# Mutating a nanobody against a DUF3194 protein

Our target is the DUF3194 domain-containing protein from Halobacteria.

Here is its sequence: MPTDDEVVATASEAAEGMIFSRYKRSAVRDLDITVGFEDGILDIDIYLNPPDDADPDPEAVVEEAIQAAESAVDELFADE

And here is the nanobody we start from: QVQLQESGGGLVQPGGSLRLSCAASGFTISSRFMYWVRQAPEKGLEWVSTISASSGTPYYKDSVKGRFTVSRDNAKNTLYLQMNSLKPEDAAQYYCARGRLRNGALFYRGQGTQVTVSS

Here is the predicted structure of the unmutated complex.
């Protein structure tokens, strides 16, 4: 079984990677990713303060980041 | 829009069985981690079970392991919780949930379905 810390790190890294695949780091005013894994719940909370006139749509990017984080955690569990 | 609708609750005796259903619309249930959570009176939300996205790997709270089975039917876009050997401490409002990813960390969940266990 992966540890809680391994799950959190995996999810955080995947979410961050997806966001910066869509936006330049210098363009994002603020990004806060909080991940918890406790009692079987993967809790991903993303605060994104995107560039002015953001393209792609920030809500879509956050959804993609969440999906990336969940997929990475799913793969981590499958490697057991 | 994302919607979840739970059903299948009811009154059972200790040792009885119920199967809860969660009909999802607005997203594909196999694309996200899905959860069953429950809330008893004067208590917070308690995690019961998780089913992971594409692999469909189930996880359970220790107190329900061996008694509850989470599953899904992708053709019907529906999540299930089979509950066997029910105990009085299992009585609660049961919700299916999909994680919500905004400040204020809210699950998308339905109205819930009540499970009552009494002799």
């Amino acid at each position: 079984m992966p540890t809680d810390d391994e799950v959190v790190a995996t999810a955080s890294e995947a979410a961050e990677g997806m966001i910066f695949s869509r936006y330049k780091r210098s363009a994002v005013r603020d990004l806060d990713i909080t991940v918890g894994f406790e009692d079987g719940i993967l809790d991903i909370d993303i605060y994104l303060n995107p560039p002015d006139d953001a393209d792609p749509d920030p809500e879509a990017v956050v959804e993609e980041a969440i999906q990336a984080a969940e997929s990475a955690v799913d793969e981590l569990f499958a490697d057991e | 829009q994302v919607q979840l609708q739970e059903s299948g609750g009811g009154l059972v005796q200790p040792g009885g069985s119920l199967r809860l259903s969660c009909a999802a619309s607005g997203f594909t249930i196999s694309s996200r981690f899905m959860y069953w959570v429950r809330q008893a009176p004067e208590k917070g939300l308690e995690w019961v079970s998780t089913i992971s996205a594409s692999s469909g790997t189930p996880y359970y709270k220790d107190s329900v392991k061996g008694r509850f089975t989470v599953s899904r039917d992708n053709a019907k876009n529906t999540l299930y919780l089979q509950m066997n050997s029910l105990k009085p401490e299992d009585a609660a409002q049961y919700y299916c949930a999909r994680g919500r990813l905004r400040n204020g960390a809210l699950f998308y969940r339905g109205q819930g379905t009540q499970v009552t266990v009494s002799s």

Every structure and binding effect I describe is a computational prediction, not a measurement.

## 1. Ser52→Thr

We begin in CDR2 with Ser52→Thr, and the binder is predicted to bind the target more readily. Serine and threonine both hydrogen-bond to Asp74 on the target's helix, but now the backbone of the binder's Ala53 joins in, and its Tyr59 touches target Met1. The extra methyl group may steady the loop around the aspartate. We keep this mutation.

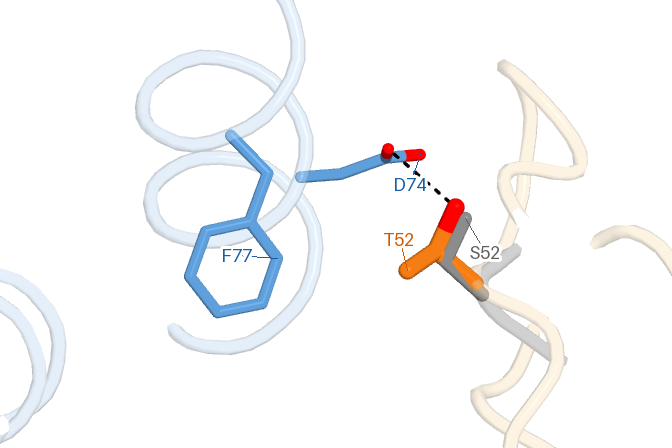
Ser52→Thr near target Asp74 and Phe77, with the old side chain gray, the new one orange and target residues blue. Here and below, any dashes link polar atoms that lie close in one sampled model; only those that persist from model to model count as bonds in the text.

## 2. Tyr59→Phe

For Tyr59→Phe, also in CDR2, the binding prediction is a gain. Tyrosine lies against target Met1 and Phe77; phenylalanine keeps Phe77 and trades Met1 for Phe37 and Gly40. The binder's Arg32, Thr50 and Ala53 add packing too. Without its hydroxyl, the ring probably settles better among the target's aromatic side chains. We carry Phe59 forward.

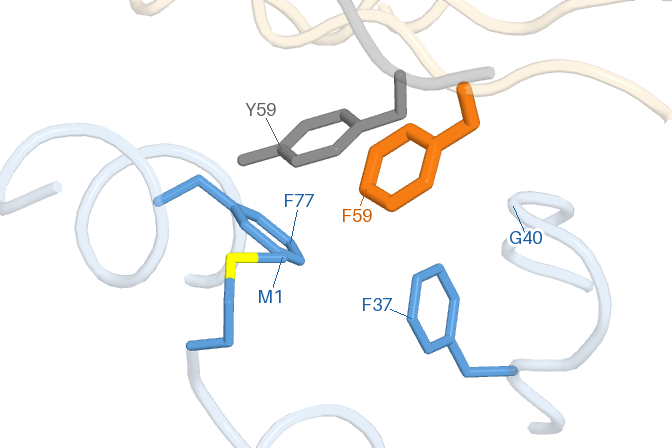
Tyr59→Phe with target Met1, Phe37, Gly40 and Phe77.

## 3. Phe33→Tyr

If we build Phe33→Tyr into CDR1, the target is expected to find a looser partner. Phenylalanine rests on target Leu42, Glu70 and Val73. Tyrosine gains a hydrogen bond to the backbone of target Asp74 but loses Val73, while the binder's Thr57 leaves target Phe77. The new bond apparently cannot repay the lost packing, so Phe33 stays.

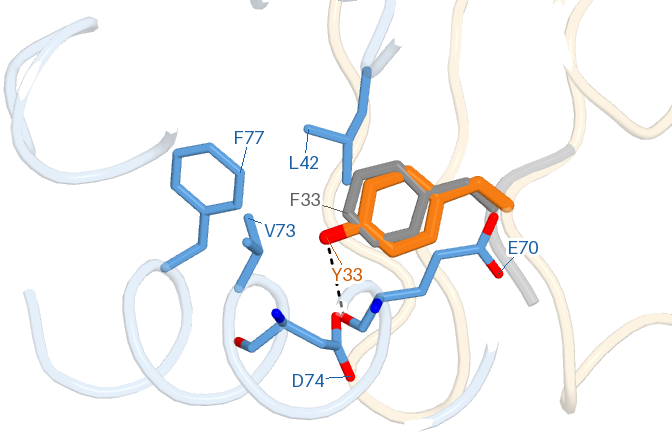
Phe33→Tyr with target Leu42, Glu70, Val73, Asp74 and Phe77.

## 4. Arg32→Tyr

With Arg32→Tyr, next door in CDR1, the modelled binder engages the target less readily. Arginine forms salt bridges with Glu63 and Glu70 on the target's helix and leans on Gln67 between them. Tyrosine holds only Gln67, through packing and a hydrogen bond. This acidic surface seems to want a positive charge, and we keep arginine.

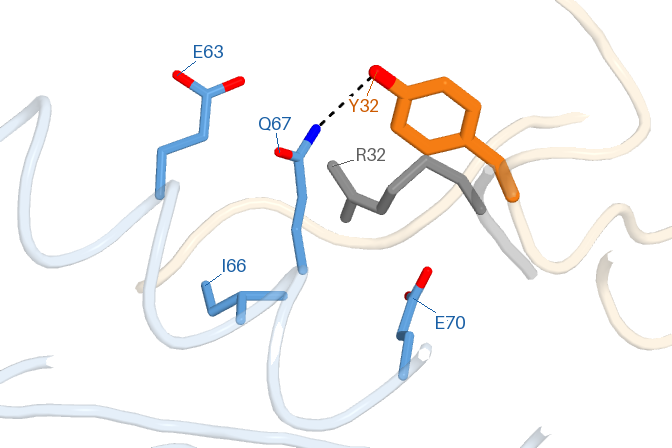
Arg32→Tyr beside target Glu63, Ile66, Gln67 and Glu70.

## 5. Tyr35→Ile

The computed verdict on Tyr35→Ile, in CDR1, is a large loss. Tyrosine reaches a target strand, touching Ile41 and hydrogen-bonding to the backbone of Leu42. Isoleucine is shorter and has no hydroxyl, which may be the trouble, but the variant cannot be placed reliably on the target, so we have no new contacts to read. We set it aside.

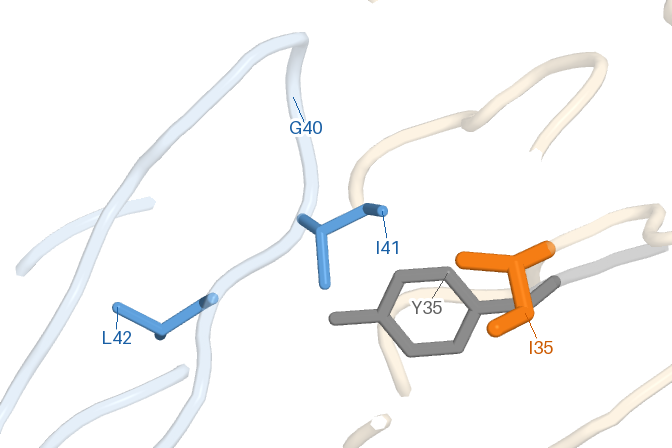
Tyr35→Ile with target Gly40, Ile41 and Leu42.

## 6. Tyr35→Lys

Put in Tyr35→Lys instead, and the target is predicted to meet a far looser partner. Again, no trustworthy arrangement emerges. Lysine is long and can donate hydrogen bonds, but my inference is that a flexible, charged chain cannot replace a rigid ring presenting a hydroxyl to target Leu42. Tyrosine stays.

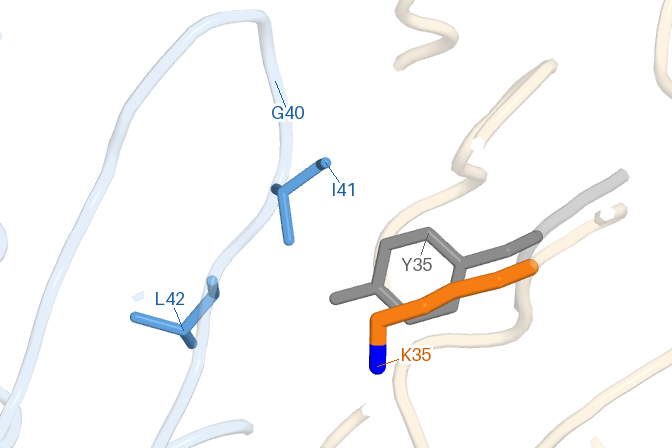
Tyr35→Lys with target Gly40, Ile41 and Leu42.

## 7. Gly56→Asn

With Gly56→Asn in CDR2, the binder is expected to bind about as before. Glycine only grazes target Asp74, and asparagine makes no lasting contact. The binder's Ser54 picks up a hydrogen bond to Asp74 without evident benefit, so the best design so far is unchanged.

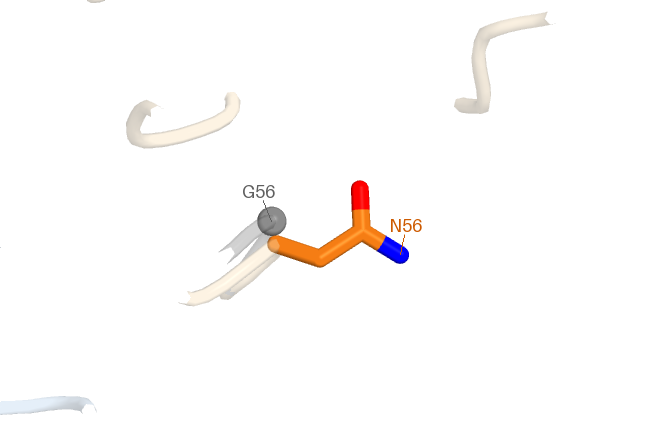
Gly56→Asn, with no target residue near enough to draw.

## 8. Tyr35→Val

For Tyr35→Val, the binding prediction is a large loss. We get no dependable picture of the complex. Valine is small and branched, so it presumably falls short of the target strand, and its side chain cannot make tyrosine's hydrogen bond to Leu42 there. We drop the variant.

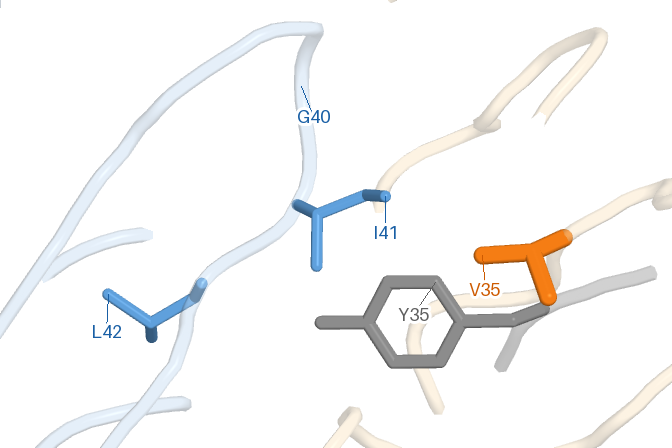
Tyr35→Val with target Gly40, Ile41 and Leu42.

## 9. Tyr35→Phe

If we introduce Tyr35→Phe, the target should, by the prediction, find a looser partner. Here only the hydroxyl is removed. The bond to the backbone of target Leu42 disappears, and the ring merely brushes Gly40 and Ile41. The loss is milder than with isoleucine, lysine or valine, suggesting that ring and hydroxyl both contribute. We retain tyrosine.

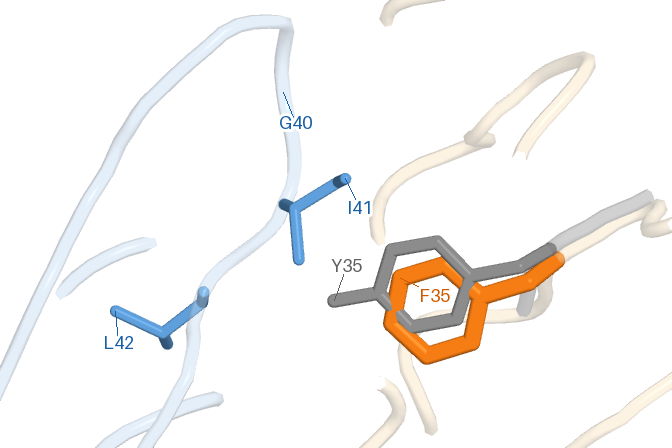
Tyr35→Phe with target Gly40, Ile41 and Leu42.

## 10. Arg102→Ser

Now we make Arg102→Ser in CDR3, and the binder is predicted to bind far more readily. Arginine hardly reaches target Asp45 and Ile46, and serine only skims Asp43 and Asp45, so their own contacts don't explain it.

But consider the neighbours. The binder's Arg100 now lies against target Ile41, a contact its Tyr35 gives up, and its Asn103 hydrogen-bonds to the backbone of target Ile44. Removing a bulky side chain may let the loop fit along the strand. Ser102 joins Thr52 and Phe59 in the best design so far.

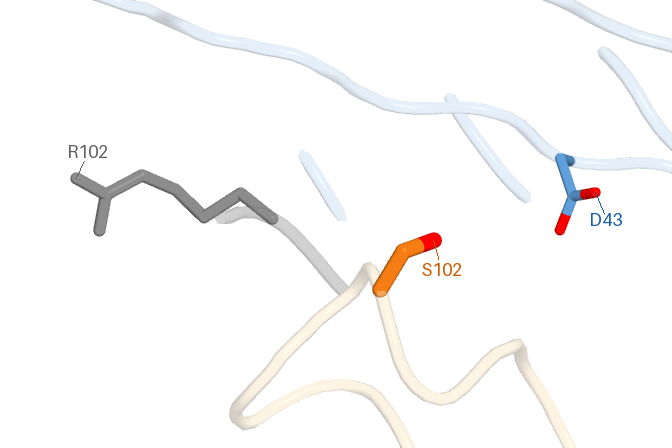
Arg102→Ser near target Asp43, with the old binder laid onto the new pose.

## 11. Asn103→Tyr

The computed result for Asn103→Tyr, one step along CDR3, is a loss. Asparagine bonds to the backbone of target Ile44, whereas tyrosine just grazes Asp45. The binder's Arg100 takes over the Ile44 bond but surrenders its salt bridge with target Asp43 and its packing on Ile41 and Asp43. The large ring seems to rearrange the loop, and we keep asparagine.

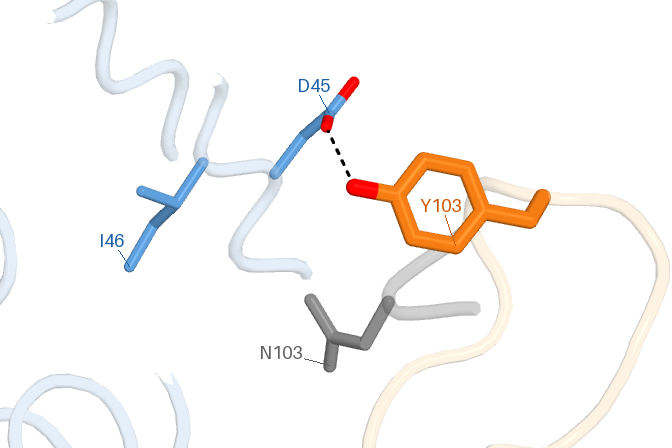
Asn103→Tyr near target Asp45 and Ile46, with the old binder laid onto the new pose.

## 12. Tyr35→Val

Try Tyr35→Val again, now alongside Ser102, and the target is expected to find a far looser partner. Once more, the variant has no reliable placement. In the best design so far, Tyr35 holds only its hydrogen bond to the backbone of target Leu42, yet it still appears to be an anchor. It stays.

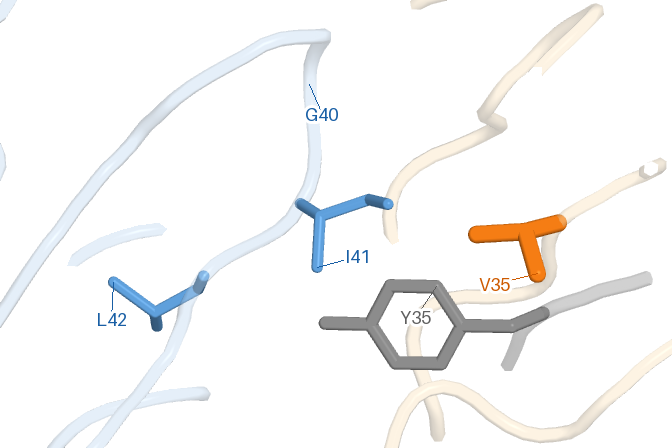
Tyr35→Val beside target Gly40, Ile41 and Leu42.

## 13. Phe33→Leu

With Phe33→Leu, the modelled binder takes to the target far less readily. Leucine still touches target Leu42 and Glu70, but loses Val73 and the backbone hydrogen bond to Glu70. The binder's Arg98 also loses its salt bridge with target Glu63, and new contacts from its Tyr35 and Trp47 don't compensate. Being hydrophobic seems insufficient without the broad ring, so we keep phenylalanine.

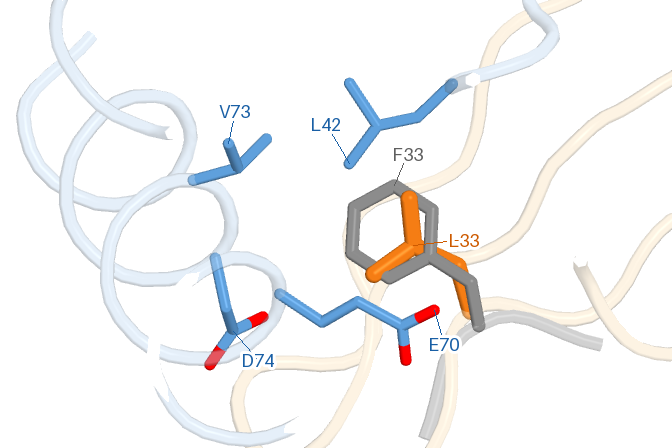
Phe33→Leu with target Leu42, Glu70, Val73 and Asp74.

## 14. Phe59→Tyr

For Phe59→Tyr, a return to the starting residue, the prediction is a large loss. The ring keeps target Phe77 but leaves Phe37 and Gly40, and the binder's Thr57, Arg98 and Arg100 each lose a contact. We have now made this swap in both directions, and both suggest that a hydroxyl fits this patch poorly. Phe59 remains.

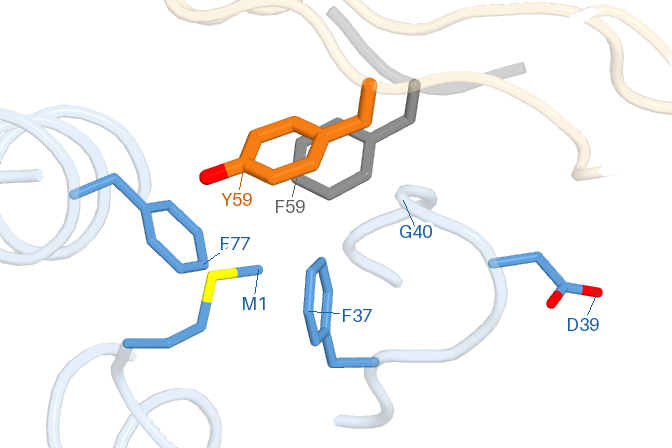
Phe59→Tyr with target Met1, Phe37, Asp39, Gly40 and Phe77.

## 15. Phe33→His

If Phe33→His goes into the binder, the target is predicted to find it a much looser partner. There is no credible complex to inspect. Histidine is aromatic, but smaller and more polar, and so probably a poor match for target Leu42 and Val73, where phenylalanine sits. We discard it.

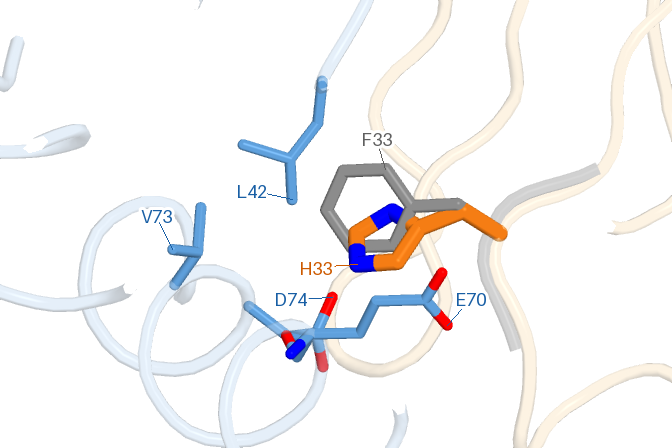
Phe33→His laid onto the earlier design's pose, with target Leu42, Glu70, Val73 and Asp74.

## 16. Arg32→Lys

With Arg32→Lys, the binder is expected to bind far less readily. The charge is the same, yet the salt bridges to target Glu63 and Glu70 give way to a hydrogen bond with Gln67. The binder's Phe33 also loses its backbone bond to Glu70, and its Arg98 loses the bridge to Glu63. Charge alone, then, seems too little; arginine's longer reach and forked tip probably matter. Arginine stays.

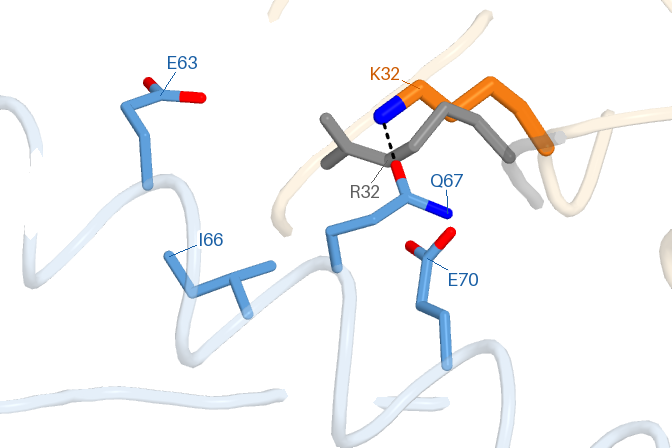
Arg32→Lys beside target Glu63, Ile66, Gln67 and Glu70.

## 17. Ser55→Arg

The binding prediction for Ser55→Arg, in CDR2, is essentially no change. Arginine keeps the backbone hydrogen bond to target Asp74 and adds a salt bridge with Glu75, but gives up serine's side-chain bond to Asp74 and its contact with Phe77. The binder also shifts, and its Phe59 leaves target Phe37 and Gly40. Gains and losses appear to cancel, so we stay with serine.

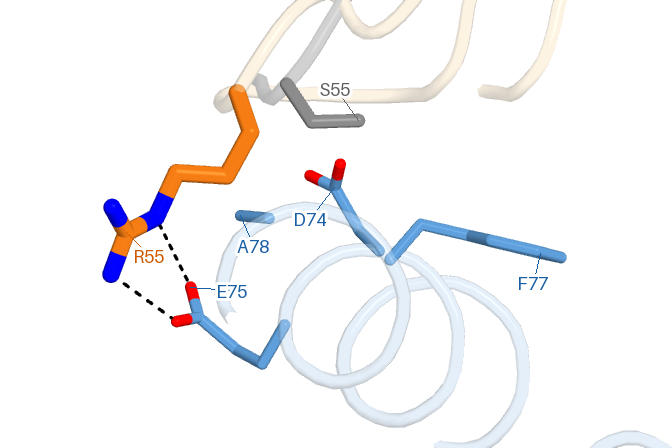
Ser55→Arg with target Asp74, Glu75, Phe77 and Ala78.

## What this target wants

Our best design overall is Ser52→Thr/Tyr59→Phe/Arg102→Ser. It is predicted to bind far better than the start, though confidence in its interface is only moderate.

Here is its sequence: QVQLQESGGGLVQPGGSLRLSCAASGFTISSRFMYWVRQAPEKGLEWVSTITASSGTPFYKDSVKGRFTVSRDNAKNTLYLQMNSLKPEDAAQYYCARGRLSNGALFYRGQGTQVTVSS

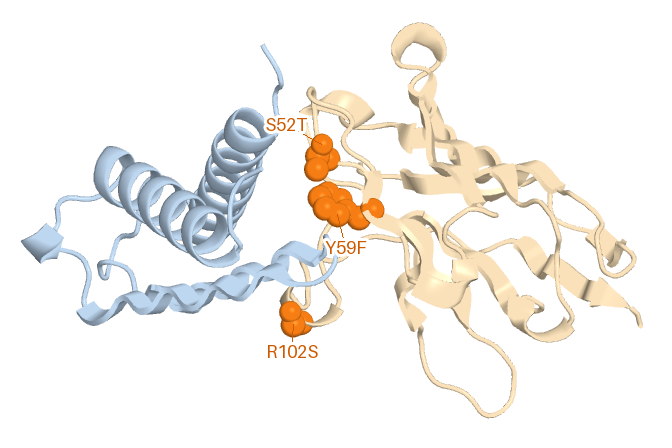
The whole final complex, with the target pale blue, the binder pale orange and the side chains that differ from the start as orange spheres.

So what do the predictions favor? Along the target's acidic helix, they favor arginine at binder position 32, bridging Glu63 and Glu70, and small hydrogen-bonding CDR2 residues, notably Thr52, around target Asp74. For the hydrophobic patches, they favor phenylalanine at binder position 33, against target Leu42 and Val73, and at 59, against target Phe37 and Phe77.

Along the target's strand, they favor side chains that bond to its backbone: the binder's Tyr35 to Leu42, and its Asn103 to Ile44. They also prefer a small serine at binder position 102, with Arg100 nearby pairing with target Asp43.

And they argue against adding a hydroxyl at binder positions 33 or 59, shrinking Phe33, replacing Tyr35, putting bulk at 102 or 103, or exchanging Arg32, even for lysine.